Target, a DUF4440 domain-containing protein from Cytophagales (possibly a single domain of it): MKSLLIPYCTLLSFVALAQQAPSKSQQEVQHTIITVFEALSNRDSVSLRNNCTTDVRFYEYGESWTIDTLIHRAIIKNTATDFKRTNKFEFINTTIKGDVAWATYNLTSTITSNGNERVVNWNETVILLRERKQWKLAVLQSTRVGK

Starting design, a minibinder of 76 residues: SDSNMSPKQMIKLMEKNMKAEQKMLEKMDDDELKEYFEDAGLDGEEKLKAYKEAKKKGNGPPEMLQAMLDMMENQR

Modelled complex:
Amino acid sequence: MKSLLIPYCTLLSFVALAQQAPSKSQQEVQHTIITVFEALSNRDSVSLRNNCTTDVRFYEYGESWTIDTLIHRAIIKNTATDFKRTNKFEFINTTIKGDVAWATYNLTSTITSNGNERVVNWNETVILLRERKQWKLAVLQSTRVGK
Amino acid sequence: SDSNMSPKQMIKLMEKNMKAEQKMLEKMDDDELKEYFEDAGLDGEEKLKAYKEAKKKGNGPPEMLQAMLDMMENQR
């Protein structure tokens, strides 16, 4: 019984893992999302712009932001010399339809600045467009969540 | 877990999240809002001013959400 269940459970676990793992196309979409947040962590406005559409929109905290506003608030105004941000993604779904994709995920960021460390959690929804064979962020909607 | 979501399901989720956040923010006083924004790494005074200006303009969710739906339904 136990040995038969172990092989069977192993096979089921492998199949379930393979079915739940993102496809190559989904990984490409998710890579753009991750790269955008790595750009924010590195305060890298060039990488940020390269991974967004020209007219990208960010919807959070009761406001709609352009990319210039995001760069101003999150990069230019972020002058703390001890700034560190790490990001952990839990993708919930990723849908691709031609040259358009959309996804939802949980984001946990650990942020250090001015001698303080805090953990901030968001549930985020995004729309991406493929331009010249590159996925670019077109819309991000972000909502803070409790934990 | 389900890896697919229709454009309309996505729009409903976005709208629900935006409304829930708006209701939560409307319950906060100025000091609470500043702290909330600063937790996310923003300048609390600047963001509070911008938030109040955005509320005054009254840009409604329906126009924005329709543009997002159009984007998802217009394939290339």
């Amino acid at each position: 019984m136990k040995s038969l269940l172990i092989p069977y459970c192993t096979l089921l676990s492998f199949v379930a893992l393979a079915q739940q793992a993102p496809s190559k196309s989904q990984q490409e979409v998710q890579h753009t999302i991750i790269t955008v947040f790595e750009a924010l962590s590195n305060r890298d406005s060039v990488s940020l712009r390269n991974n967004c559409t020209t007219d990208v929109r960010f919807y959070e905290y009761g406001e709609s932001w352009t990319i210039d506003t995001l760069i101003h608030r999150a990069i230019i105004k972020n002058t703390a010399t001890d700034f560190k941000r790490t990001n952990k993604f839990e993708f919930i779904n990723t849908t691709i339809k031609g040259d358009v994709a959309w996804a939802t995920y949980n984001l946990t960021s650990t942020i250090t600045s001015n001698g303080n460390e805090r953990v901030v959690n968001w549930n985020e929804t995004v729309i991406l467009l493929r331009e010249r064979k590159q996925w670019k962020l077109a819309v991000l909607q972000s909502t803070r969540v409790g934990k | 877990s389900d890896s697919n979501m229709s454009p309309k399901q996505m729009i409903k989720l976005m709208e629900k999240n935006m409304k829930a956040e708006q209701k939560m923010l409307e319950k906060m006083d100025d000091d609470e809002l500043k702290e909330y924004f600063e937790d996310a790494g923003l300048d609390g005074e600047e963001k509070l001013k911008a938030y109040k200006e955005a509320k005054k303009k009254g840009n409604g969710p329906p126009e924005m959400l329709q543009a997002m739906l159009d984007m998802m339904e217009n394939q290339r």

The site lies mainly on the target's strands, which present aromatic residues (Y59, W65, W102), aliphatic ones (I127, V139) and polar ones (T125, Q141, T143). It also takes in loop residue Y61 and the basic R73, K77, R118 and R144. All structures and effects on binding described here are computed rather than measured. Each mutant is compared with the reference, the best design up to that point, initially the starting design.

The first mutant combines N17Q, D39Y and D43Y. Binder N17, in helix 1, hydrogen-bonds to target N123, while D39 (helix 2) and D43 (the following loop) form salt bridges with target R144 and K77. These mutations weaken predicted binding. The tyrosines find new packing, Y39 on target W122 and Y43 on target W65, R73 and A74, but this may not repay the lost hydrogen bond and salt bridges.

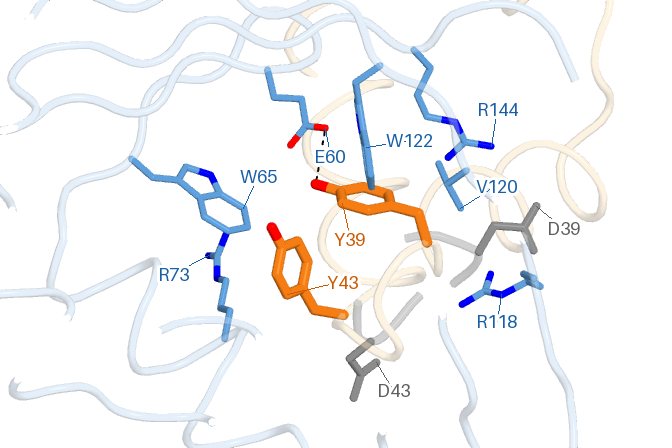
D39Y and D43Y with target W65, R73, W122 and R144; old side chains are gray, new ones orange and target residues blue. Each close-up shows one of several predicted models, with close polar atoms joined by dashes; only those that persist from model to model count as bonds in the text.

M5R, S6I and E46D follow. The backbone of binder loop residue M5 hydrogen-bonds to target T95 and W102, S6 grazes W102, and E46 in helix 3 hydrogen-bonds to target H72. Together they appear to disfavor modelled binding strongly. Although I6 reaches target I127 and D46 pairs with target K77, R5 makes no lasting contact, suggesting that the N-terminal segment has lost an anchor.

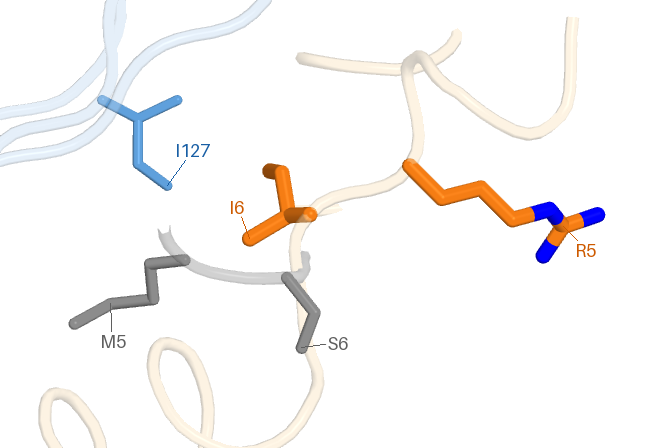
M5R and S6I with target I127, the old binder laid onto the new pose.

Next come S6E, E21A and K47I. Binder S6 is peripheral, but E21 (helix 1) and K47 (helix 3) both hydrogen-bond to the backbone of target Y61, and K47 also pairs with target E63. When these are introduced, predicted binding declines. E6 and A21 make no steady contact, and I47 merely packs on target R73. Lost polar bonding around the target's Y61 loop is a plausible cause.

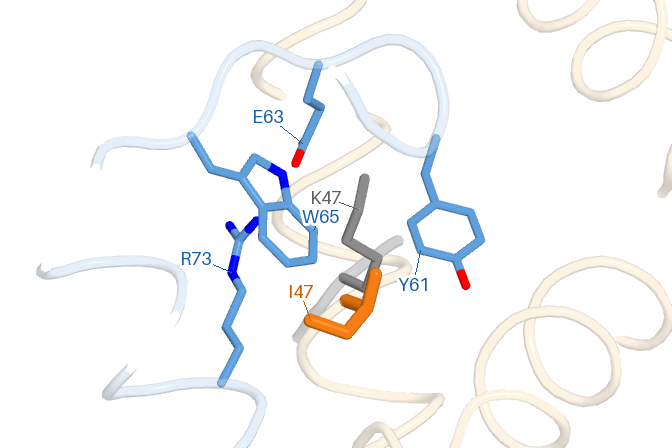
K47I with target Y61, E63, W65 and R73.

Another mutant carries M18K, K47S and R76I. Binder M18, in helix 1, packs on target Y59 and Q141, K47 lies against target Y61 and W65, and the terminal R76 skims target D99. With these changes, the binder is expected to bind about equally well, so the reference stays. K18 and S47 hardly reach the target, and I76 has no steady partner. The lysine's contacts may be dispensable, perhaps because its positive charge also sits close to target R73.

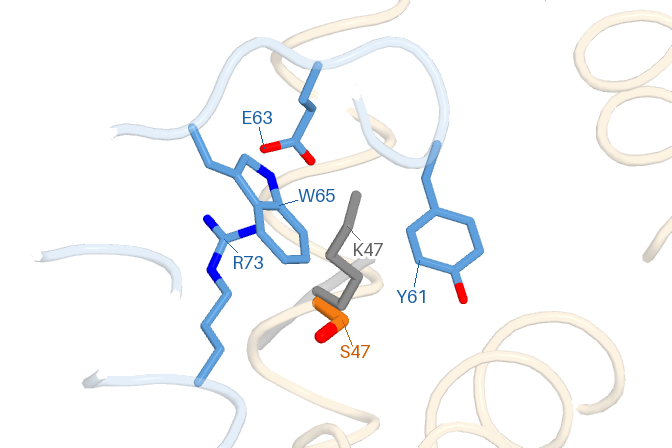
K47S with target Y61, E63, W65 and R73.

Q22L changes a helix 1 residue with no steady target contact, and comes with Y36L and E38K in helix 2. Binder Y36 packs on target Y61 and R144, and the backbones of Y36 and E38 hydrogen-bond to target R144 and R118, respectively. This form is predicted to grip the target more tightly and becomes the reference. L36 and K38 preserve those contacts, L22 brushes target Y61 and G62, and binder M24 now packs on target R144, although D39 loses its salt bridge. The helices may seat better, but no single mutation can be credited.

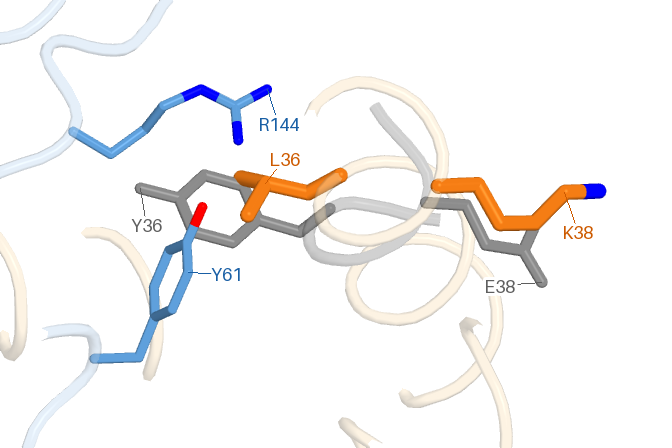
Y36L and E38K with target Y61 and R144.

On that background, M24L, Y51Q and M71L are tested. Binder M24 (helix 1) rests on target R144, Y51 (helix 3) grazes target Y61 and E63, and M71 (helix 4) packs on target I127 and V139. Following these mutations, computed binding is reduced. L24 loses its contact, Q51 stays marginal, and L71 trades target V139 for L129. Branched leucine may lack the reach that methionine supplies.

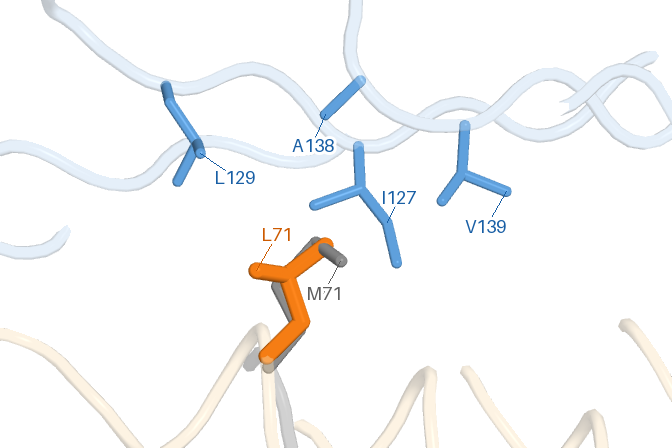
M71L with target I127, L129, A138 and V139.

D39W, A54H and Q75D alter binder residues that touch target R118, E63 and K97, respectively, from helix 2, helix 3 and the C-terminal tail. They greatly weaken predicted binding. H54 gains a hydrogen bond to the backbone of target G62, but D75 nearly loses K97, and the backbones of binder residues 38 and 39 no longer bond to target R118. The bulky tryptophan, though still packed on that arginine, may displace helix 2.

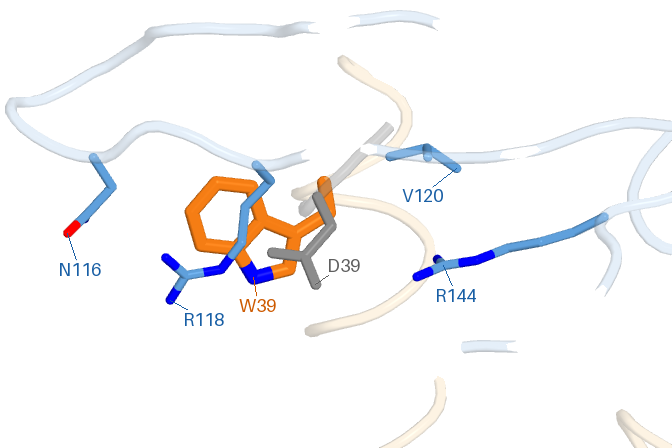
D39W with target R118, V120 and R144.

N4D, P7K and D39N are then combined. Binder N4 lightly touches target N93 to T95, P7 in helix 1 packs on target W102, and D39 holds target R118. As a set, they appear to disfavor computed binding. The new residues retain much the same partners and the binder gains contacts with target K147, so the contacts do not explain the decline.

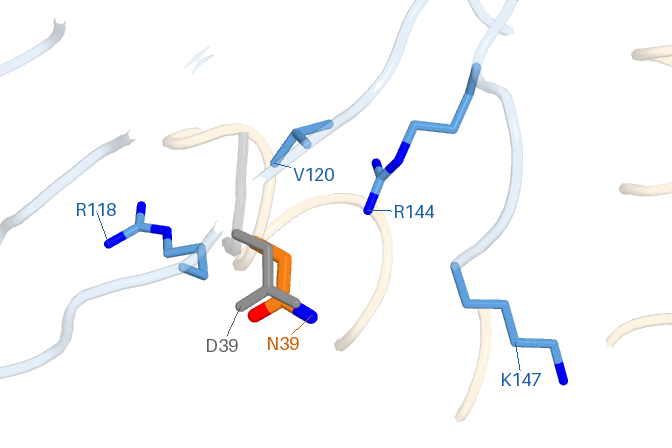
D39N with target R118, V120, R144 and K147.

The next mutations are S6D, A40G and M72I. Binder S6 grazes target W102, A40 (helix 2) packs on target W122, and M72 (helix 4) spans target W102 and I127. When they enter the reference, predicted binding falls sharply. D6 has no steady contact, I72 keeps only target I127, and G40 leaves W122 for a backbone bond to target N78. Glycine may loosen helix 2, since binder L36 and K38 also lose their backbone bonds to the target.

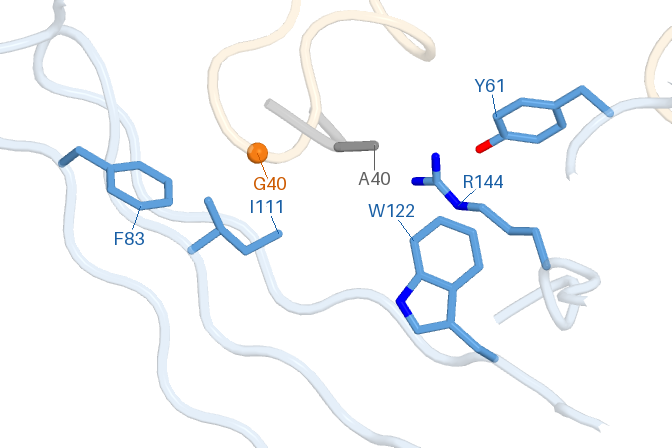
A40G with target Y61, W122 and R144.

S3Q, M68V and R76N affect both termini and helix 4. The backbone of binder S3 bonds to target N93, M68 packs on target Y59, I127 and V139, and R76 has no steady partner. If these are made, the binder should bind about as well, by prediction, and the reference is retained. Q3 loses the bond and N76 stays free. V68 keeps target I127 and V139, suggesting that a smaller nonpolar residue suffices here.

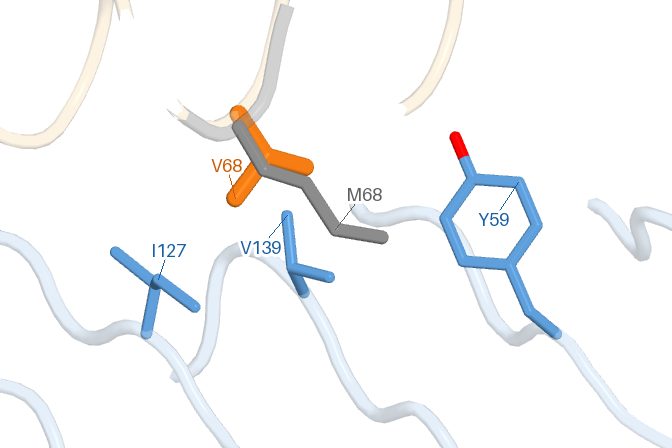
M68V with target Y59, I127 and V139.

M10N and M14L, in helix 1, accompany E46L. Binder M10 packs on target W102, T104 and T125, M14 on target T125, and E46 bonds to target H72. This mutant is modelled to grip less tightly. L14 keeps its packing, L46 only skims target R73, and N10 hydrogen-bonds to target N93 and T104 while leaving T125. A small amide may be a poor substitute for nonpolar bulk beside the target's tryptophan.

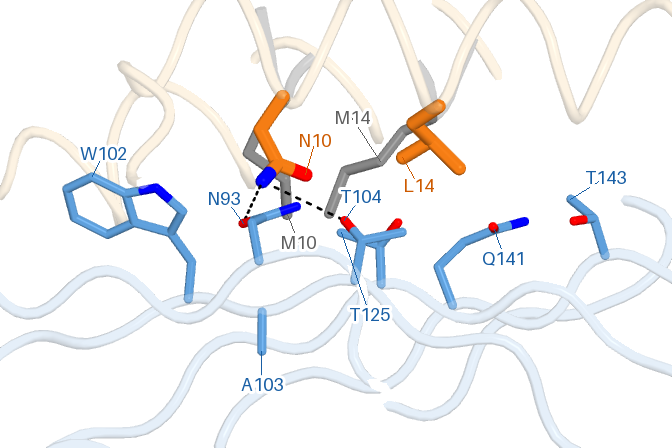
M10N and M14L with target N93, W102, T104, T125 and Q141.

M14S, L25M and L42V change binder residues packed on target T125, on Y61, and on W65 and R73, respectively. After these mutations, predicted binding is reduced. M25 keeps target Y61, but S14 exchanges packing for hydrogen bonds to target T125 and Q141, and the shorter loop residue V42 loses target W65. Less nonpolar surface is probably buried.

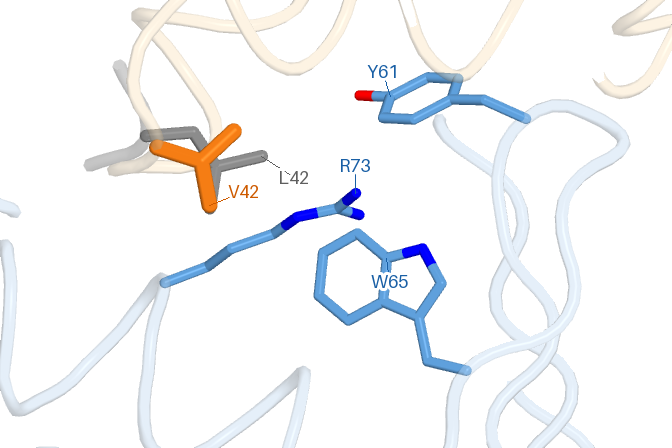
L42V with target Y61, W65 and R73.

E46R, A50S and A54M all lie in helix 3, where binder E46 bonds to target H72, A50 grazes target E63 and R73, and A54 packs on E63. They markedly weaken computed binding. S50 bonds to target E63 and M54 packs on target G62, but R46 brings positive charge close to target R73 and K77. Repulsion is a likely contributor.

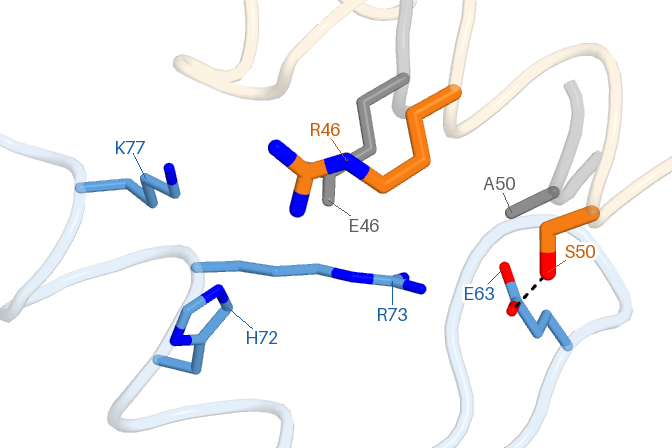
E46R and A50S with target E63, H72, R73 and K77.

M14F, L36V and D39Q are tried together. Binder M14 packs on target T125, L36 on target Y61 and R144, and D39 on target R118. The combination appears to disfavor predicted binding. F14 shifts to target Y59 and Q141, and V36 stops packing on target R144, although Q39 hydrogen-bonds to it. Valine's shorter reach and low helix propensity may matter, as may the lost packing on T125.

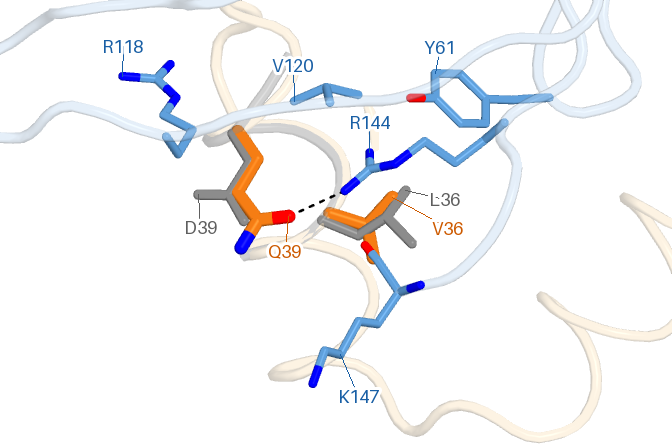
D39Q and L36V with target Y61, R118 and R144.

In the mutant bearing N4K, D43S and E46S, the replaced binder residues are a marginal asparagine near target T95 and the acidic partners of target K77 and H72. When these are introduced, modelled binding declines. K4 packs on target T95, but neither serine holds a contact. Removing the carboxylates probably costs attraction to this basic part of the target.

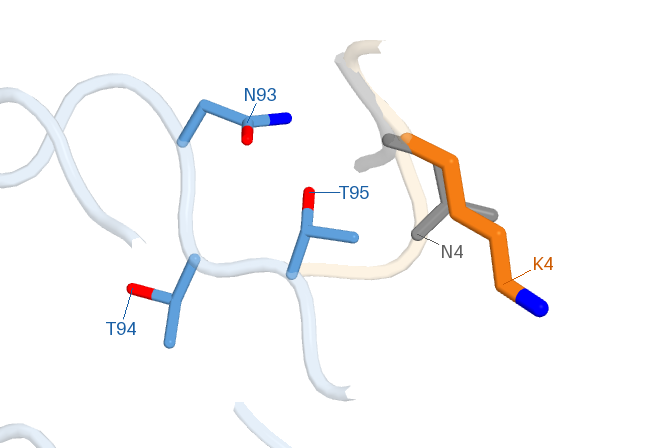
N4K with target N93, T94 and T95.

E21W, K47E and M71V follow. Binder E21 hydrogen-bonds to the backbones of target Y61 and R144, K47 pairs with target E63, and M71 packs on target I127 and V139. With these mutations, the binder is expected to bind far worse. The complex cannot be modelled with confidence, so any explanation is tentative: tryptophan cannot reproduce the glutamate's bonds, and E47 could repel target E63.

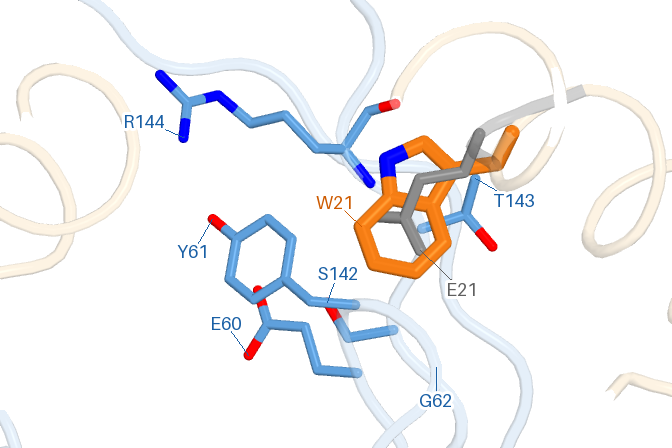
E21W with target Y61, T143 and R144, the mutant laid onto the reference's pose.

S1D, M5L and L36F are tested next. Binder S1 has no steady contact, the M5 backbone bonds to target T95 and W102, and L36 packs on target Y61 and R144. This form is predicted to grip about as tightly, leaving the reference in place. D1 brushes target Q20, L5 keeps the W102 bond and packs on target N93, and F36 preserves the leucine's contacts. Positions 5 and 36 seem to accept other sizeable nonpolar residues.

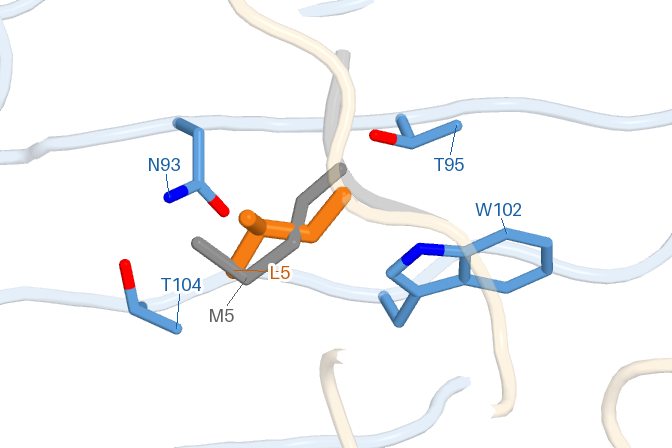
M5L with target N93, T95 and W102.

M10F, K47Q and R76D replace a binder methionine packed on target W102, T104 and T125, a lysine paired with target E63 but close to R73, and a terminus without steady contact. Following these mutations, predicted binding is enhanced, and the mutant becomes the reference. F10 covers target W102, A103, T125 and V126, Q47 hydrogen-bonds to both target E63 and R73, and D76 remains free. Aromatic packing and relief of charge repulsion are both plausible, though their shares cannot be separated.

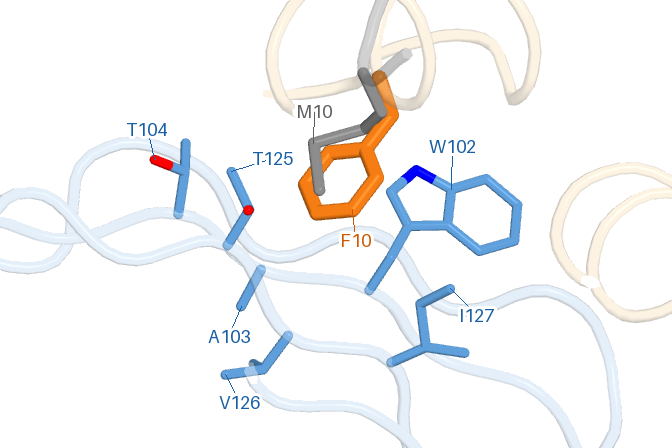
M10F with target W102, A103, T125 and V126.

This mutant is the best design overall. It carries M10F, Q22L, Y36L, E38K, K47Q and R76D, has a confidently modelled interface, and is predicted to bind far better than the starting design.

Final sequence: SDSNMSPKQFIKLMEKNMKAELKMLEKMDDDELKELFKDAGLDGEEQLKAYKEAKKKGNGPPEMLQAMLDMMENQD

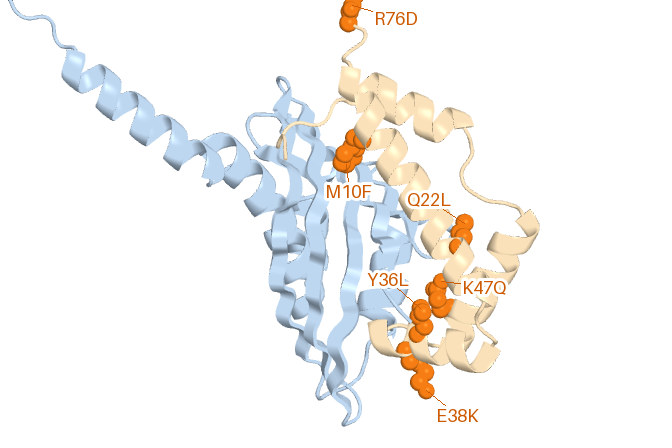
The final complex, with the target pale blue, the binder pale orange and the side chains that differ from the start as orange spheres.

Although every inference rests on combined mutations, the predictions favor a nonpolar face against the target's strands. It comprises a large residue such as phenylalanine at binder position 10, on target W102 and T125, with methionines at 14 and 72 and a methionine or valine at 68. Around target Y61, W65 and R144, they favor glutamate at binder position 21, methionine at 24, leucine or phenylalanine at 36 and leucine at 42. Backbone bonds from binder residues 5, 36, 38 and 39 are worth preserving, as is aspartate at 39. Facing the target's basic helix, the preferred binder residues are acidic at 43 and 46, with neutral glutamine at 47 bridging target E63 and R73. The predictions argue against arginine at binder positions 5 and 46, aromatic bulk at 21 and 39, glycine at 40, and small polar residues at 10 and 14.